# Editing a nanobody against a mannose-6-phosphate isomerase domain protein

The target is the mannose-6-phosphate isomerase type II C-terminal domain-containing protein from Veillonella.

Target sequence: MIELKTSSVKINEIVERPWGYYRVLEWQKNYVLKHIVISINSKISLQLHLLRNELWYVYSGTGLVTLDDLKFIICPDNIILIPRNHIHRLENISNTPLQILELQEGDYIDENDIIRIDDAYGRV

Starting nanobody, numbered sequentially along the chain: EVQLVESGGGLVQPGGSLRLSCAASGRLFSRLDVAWYRQAPGKGRELVAGIVNRNILVYADSVKGRFTISRDNAKNTLYLQMNSLRPEDTAVYYCAASKKPVIIASLLDESSFDYWGQGTLVTVSS

All structures and outcomes here are computed predictions, and experiments might show something different.

1. What happens when N53G removes a side chain from the binder's CDR2 loop? Predicted binding is reduced. Asn53 only grazes target Ile79, but with glycine in its place, the binder's Asn55 loses its hydrogen bond to target Asn78. Binder Arg54 settles against Ile79, apparently without making up the difference. Glycine may let the loop shift, so that the cost falls on a neighbour. The starting design remains the parent sequence.

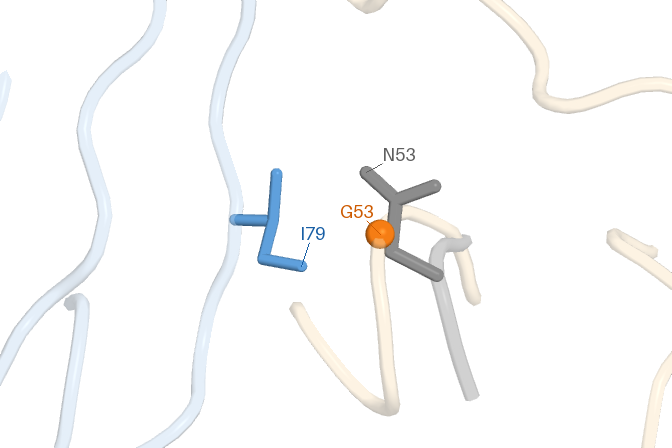
N53G is shown near target Ile79, with the old side chain in gray, the new in orange and target residues in blue. In every panel, a dashed line is a polar contact in that particular model; the text counts only contacts that most of the models share.

2. How does the design respond to S106Y in CDR3? It outperforms the parent sequence in silico. Ser106 has no lasting contact with the target, whereas tyrosine reaches Pro83 and His86 in a target loop. Aromatic rings pack well against both proline and histidine, which probably explains the gain. S106Y is carried forward.

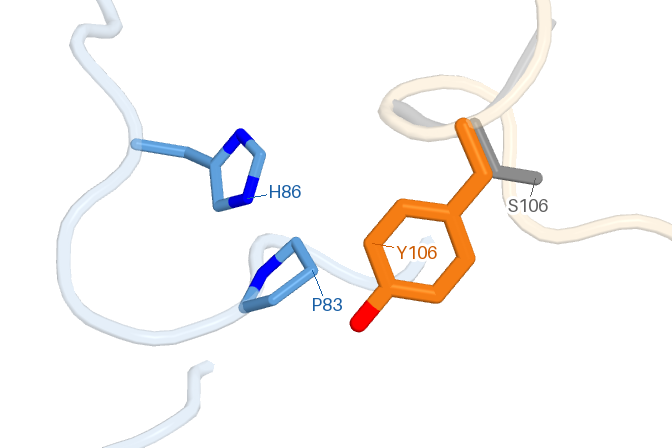
S106Y is shown with target Pro83 and His86.

3. What does I103G, also in CDR3, do? It is predicted to weaken binding greatly. Ile103 rests against target Leu81 and Pro83, and the glycine variant cannot be placed on the target with confidence. Glycine takes away a nonpolar side chain and loosens the backbone, and either effect could matter. Ile103 stays.

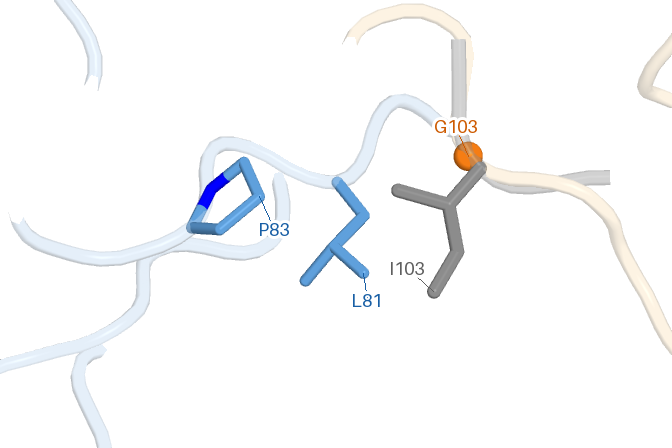
I103G is shown with target Leu81 and Pro83.

4. What if both loops change at once, with N53R/Y106I? The variant scores far below the parent sequence and is set aside. Before the edits, Asn53 lightly touches target Asn78, Ile79 and Ile80, while Tyr106 lies against Pro83 and His86. Afterwards there is no reliable binding arrangement to inspect. A bulky charge at 53 or the missing ring at 106 could be responsible, and this round cannot separate them.

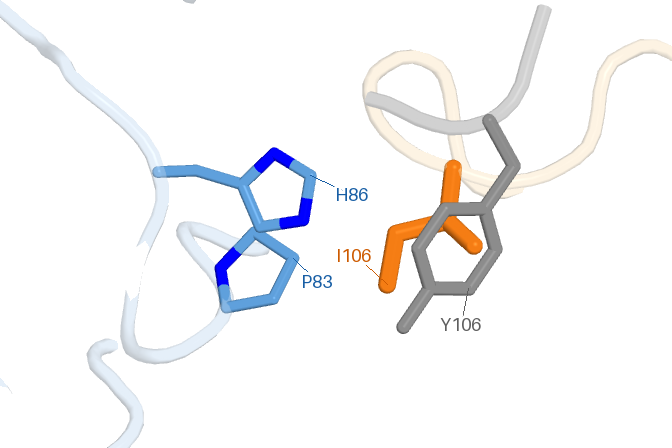
Y106I is shown with target Pro83 and His86.

5. How does tyrosine fare in CDR2, as N55Y? This edit is predicted to be harmful. Asn55 forms a hydrogen bond with target Asn78, while tyrosine only brushes that residue. The short amide seems to put its polar atoms at a distance that the longer ring cannot match. The parent sequence keeps Asn55.

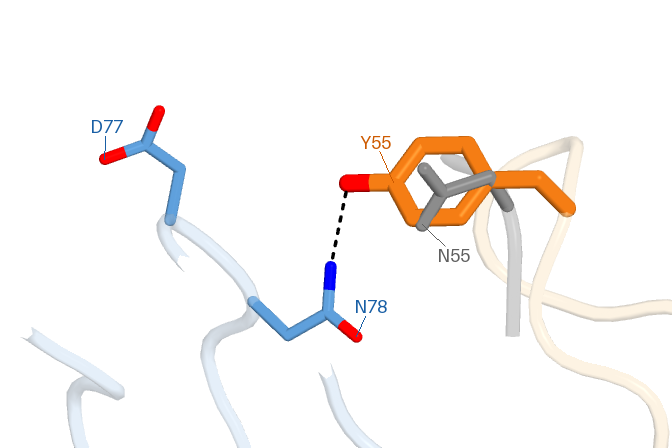
N55Y is shown with target Asp77 and Asn78.

6. Does L57F, a little further along CDR2, make a difference? Predicted binding is essentially unchanged. Leucine and phenylalanine both make only glancing contact with target Phe72, so the added ring appears to find little to pack against. The binder's Ile56 picks up a contact with target Ile80, to no clear benefit, and Leu57 is retained.

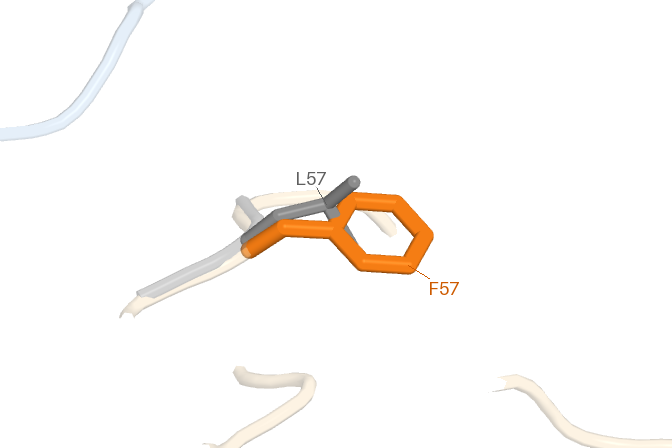
L57F is shown, with no target residue close enough to draw.

7. What does N53G do now that the binder carries Tyr106? It underperforms the parent sequence in silico and is dropped. Position 53 loses its faint contact with target Ile80, and the hydrogen bond from binder Asn55 to target Asn78 disappears again. Binder Arg54 gains a backbone hydrogen bond to Asn78 and packs against Ile79. The repetition suggests that a side chain at 53 helps hold Asn55 in place.

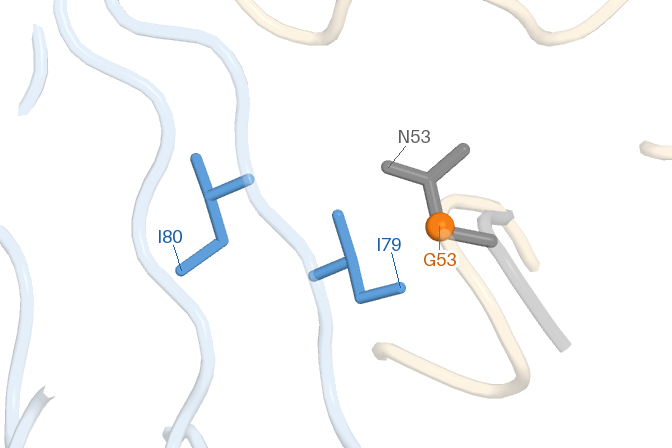
N53G is shown with target Ile79 and Ile80.

8. What follows from putting proline into CDR3 with L108P? Predicted binding is sharply reduced. Leu108 sits against target Asp69 and Leu70, and the proline variant yields no dependable model of the complex. Proline restricts the backbone and lacks an amide hydrogen, so it may distort the loop as well as removing leucine's reach. The edit is not kept.

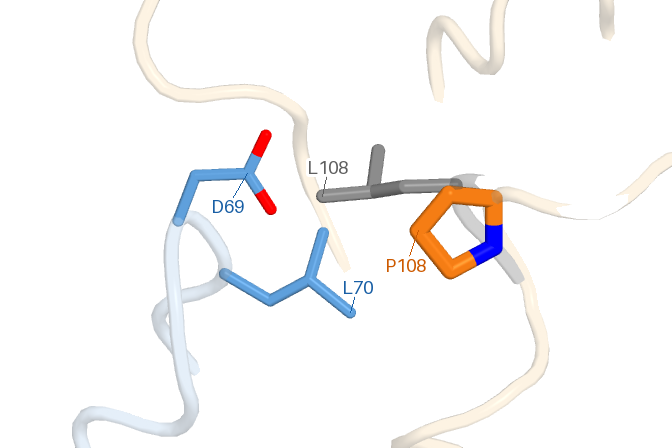
L108P is shown with target Asp69 and Leu70.

9. And what of S112G, toward the end of CDR3? It is predicted to strengthen binding. Neither serine nor glycine makes steady contact with the target, so the contacts do not explain the result. Extra backbone freedom might help the loop settle, but that is conjecture. S112G joins S106Y in the parent sequence.

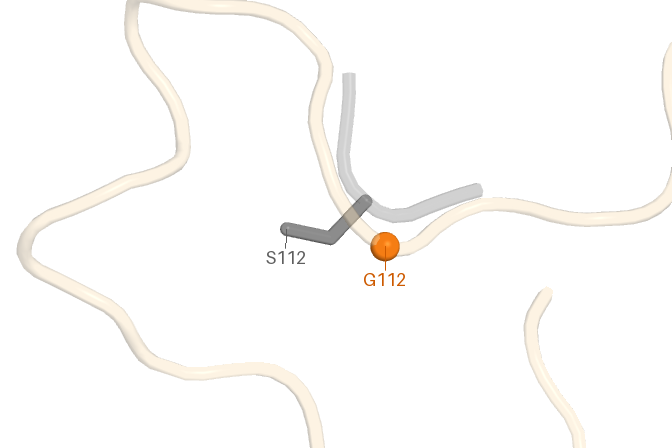
S112G is shown, with no target residue close enough to draw.

10. How does I56V/A105R, with an edit in each loop, compare? It scores far below the parent sequence and is discarded. Val56 keeps isoleucine's contacts with target Phe72 and Asn78 and adds Ile80. Arg105 keeps alanine's contacts with target Leu67, Pro83 and His86, adding a salt bridge to Asp68 and a hydrogen bond to His86. Binder Arg54 also engages Asn78 and Ile79. However, binder Asn55 loses its hydrogen bond, and binder Val58 and Ile104 come away from target Leu70 and Leu67, respectively. The new contacts may come at the expense of the overall fit, though neither edit can be blamed alone.

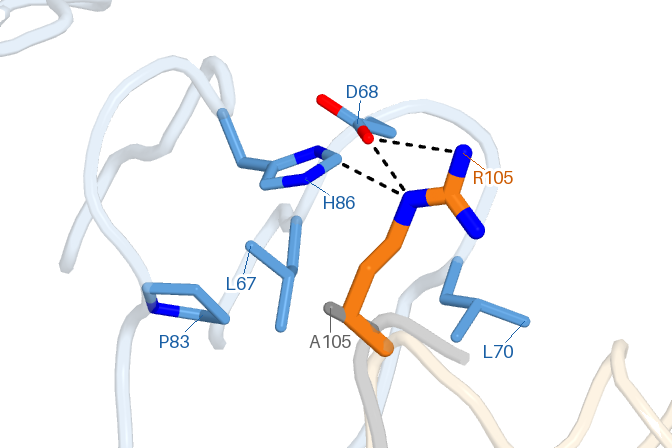
A105R is shown with target Leu67, Asp68, Leu70, Pro83 and His86.

11. What happens when N53L makes this CDR2 position nonpolar? The edit is predicted to be harmless, with no clear gain. Leucine packs against target Ile80, which asparagine only skims, while binder Tyr106 loses contact with target His86, so the effects may cancel. Unlike glycine, leucine preserves the binder's Asn55 hydrogen bond, consistent with a supporting role for position 53. The parent sequence keeps Asn53.

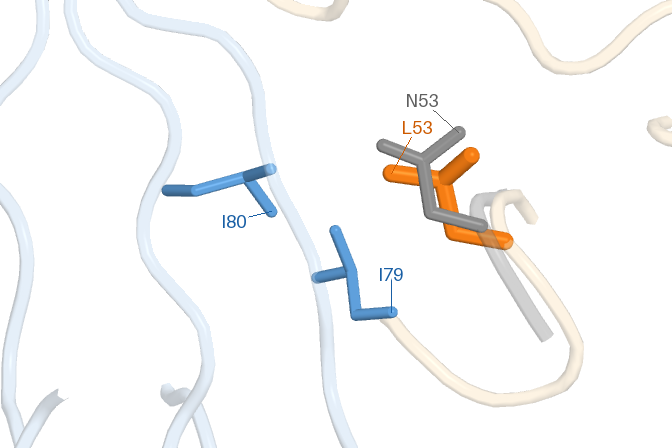
N53L is shown with target Ile79 and Ile80.

12. What comes of changing adjacent CDR2 residues with I56L/L57T? The pair underperforms by a wide margin in silico. Leu56 still meets target Phe72 and Asn78 and also reaches Ile80, while Thr57 grazes Phe72 much as leucine does. These contacts do not account for so large a drop, and this round does not show which edit causes it. Neither is carried forward.

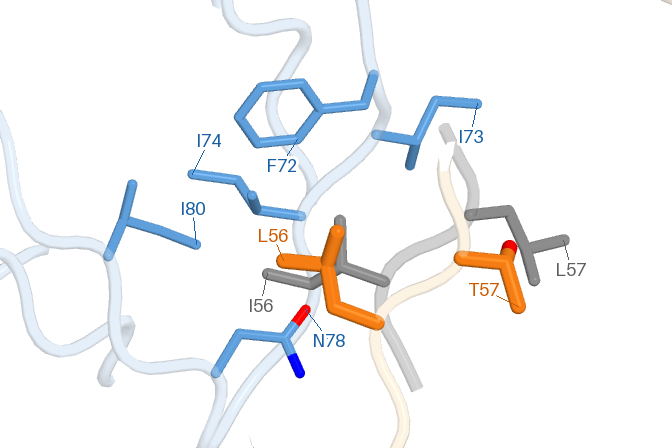
I56L/L57T is shown with target Phe72, Ile73, Ile74, Asn78 and Ile80.

13. How does I56Y fare on its own? It is predicted to be very harmful. Ile56 fits against target Phe72 and Asn78, but with tyrosine the binder's placement becomes uncertain. Although an aromatic ring can pair well with phenylalanine, this site may lack the room or the geometry for one. Ile56 stays.

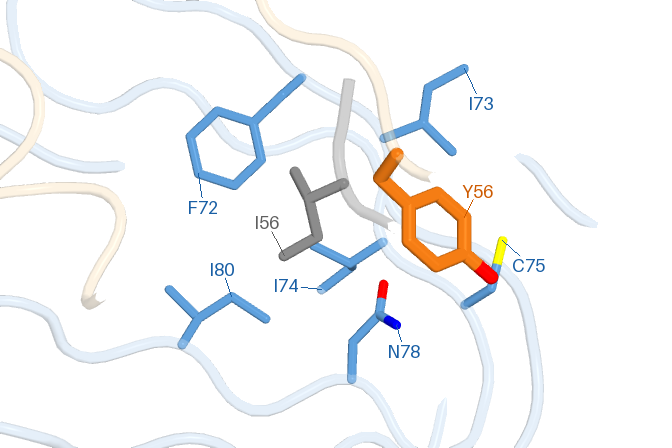
I56Y is shown with target Phe72, Ile73, Ile74, Cys75, Asn78 and Ile80.

14. What is the effect of smaller residues in both loops, with N53G/Y106S? Predicted binding is greatly reduced, and the parent sequence stands. Ser106 gives up tyrosine's packing on target Pro83 and His86. Gly53 only skims Asn78 and Ile79, and binder Asn55 again loses its hydrogen bond. A contact gained between binder Leu107 and target Leu70 does not compensate. Earlier rounds favor asparagine over glycine at 53 and tyrosine over serine at 106, so both edits probably contribute.

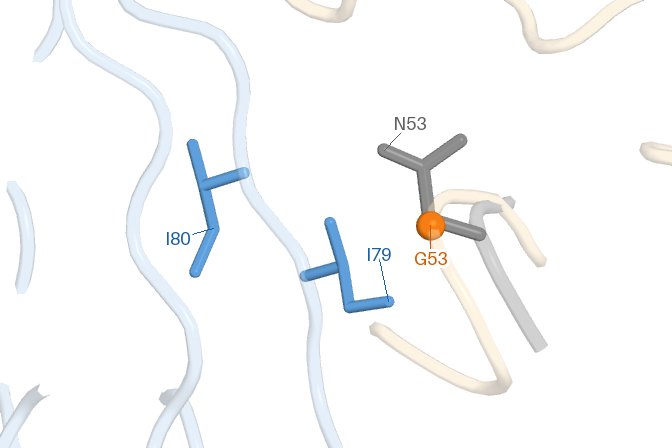
N53G is shown with target Ile79 and Ile80.

15. Where does N53V/L107D leave the design? It scores far below the parent sequence and is rejected, with no trustworthy bound structure to examine. Before the edits, Asn53 touches the target only lightly. Leu107 has no steady contact, although it lies against target Leu70 in the starting design. Aspartate might be unwelcome near that leucine and the target's acidic Asp68 and Asp69, or branched valine might disturb CDR2. Neither edit is isolated.

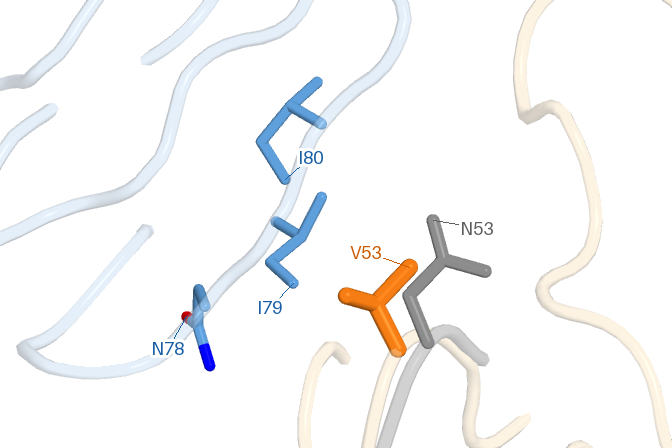
N53V is shown with target Asn78, Ile79 and Ile80.

16. What if R54T/L108K removes a positive charge from CDR2 and adds one to CDR3? Predicted binding is improved. Position 108 trades leucine's contact with target Leu70 for packing and a salt bridge between lysine and target Asp69. Neither Arg54 nor Thr54 holds a steady contact, yet binder Asn53 now forms hydrogen bonds to target Asn78 and the backbone of Ile79. The charge pairing and an adjusted CDR2 could each contribute, so the credit belongs to the pair. Both edits enter the parent sequence.

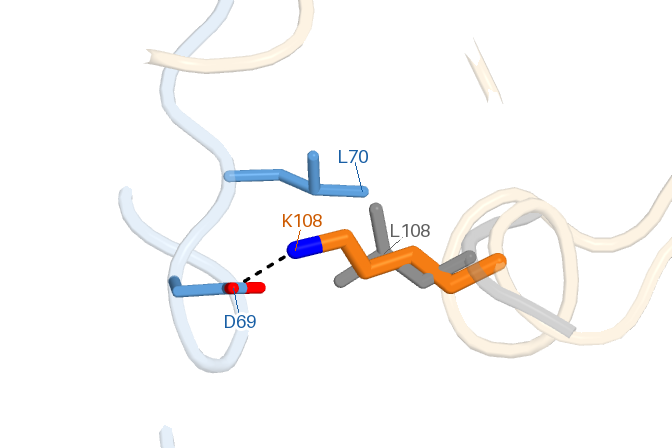
L108K is shown with target Asp69 and Leu70.

17. What does I56L do without an accompanying edit? It is predicted to weaken binding severely and is not adopted. Leucine keeps contact with target Asn78 but leaves Phe72 for Ile74 and Ile80. The hydrogen bonds from binder Asn53 and Asn55 to the target are lost as well. Leucine and isoleucine are the same size, so the branching pattern seems to matter for seating CDR2. This also makes I56L a plausible contributor in round 12.

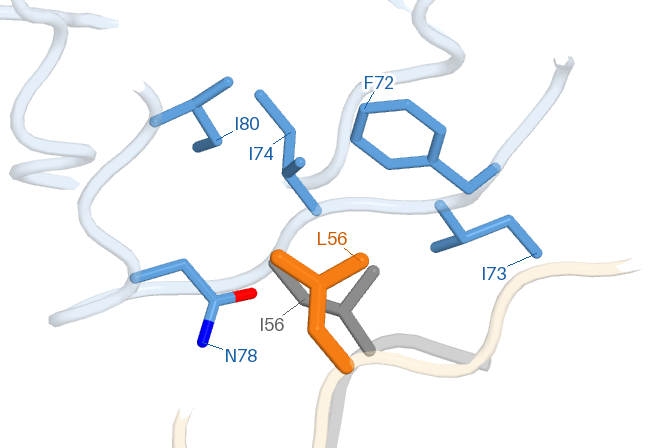
I56L is shown with target Phe72, Ile73, Ile74, Asn78 and Ile80.

18. How does the same position respond to I56W? The variant underperforms heavily in silico. Isoleucine's fit against target Phe72 and Asn78 gives way to a complex too uncertain to interpret. As with tyrosine, a large rigid ring is probably hard to accommodate here. The parent sequence keeps Ile56.

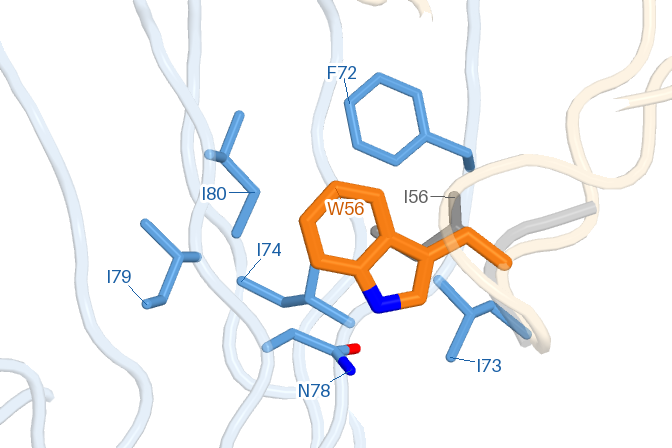
I56W is shown with target Phe72, Ile73, Ile74, Asn78, Ile79 and Ile80.

The best design overall carries R54T/S106Y/L108K/S112G. It scores far above the starting nanobody, and its interface is predicted with confidence.

Final sequence: EVQLVESGGGLVQPGGSLRLSCAASGRLFSRLDVAWYRQAPGKGRELVAGIVNTNILVYADSVKGRFTISRDNAKNTLYLQMNSLRPEDTAVYYCAASKKPVIIAYLKDESGFDYWGQGTLVTVSS

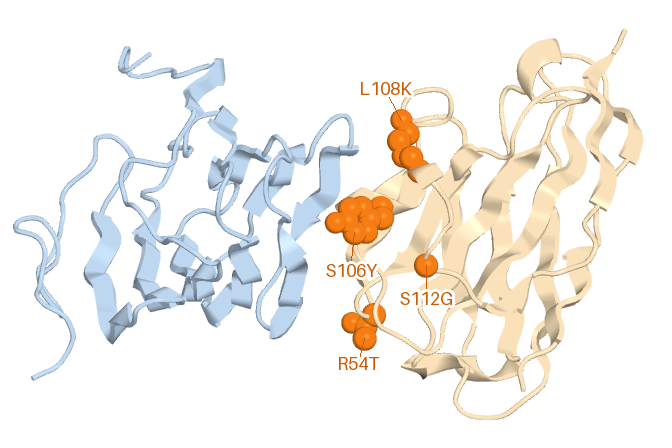
The whole final complex is shown with the target in pale blue, the binder in pale orange and the side chains that differ from the start as orange spheres.

So what does this target want from a binder? The predictions favor closely fitted nonpolar side chains over its strands. In CDR2, Ile56 lies against target Phe72 and Asn78, and Val58 against Leu70 and Phe72. In CDR3, Ile103 covers target Leu81, Ile104 meets Leu67 and Phe72, and the small Ala105 sits against Leu67, Pro83 and His86. Single edits support isoleucine at 56 and 103, while the case for the others rests mainly on their modelled contacts.

Around that core, the predictions favor an aromatic ring at binder position 106, against target Pro83 and His86. They also favor short amides at 53 and 55, which hydrogen-bond to target Asn78 and, from 53, to the Ile79 backbone, although leucine at 53 is tolerated in an earlier parent sequence. Lysine at 108, facing target Asp69, is favored together with threonine at 54. Glycine at 112 is predicted to help without any steady contact.

The predictions argue against glycine at binder positions 53 or 103, tyrosine at 55, proline at 108, and leucine or a large ring at 56. Arginine at 53 or 105 and aspartate at 107 are suspect too, but each appears only alongside another edit. Added contacts alone are a poor guide on this surface, where variants that gain them while losing the Asn55 hydrogen bond score below their parent sequence.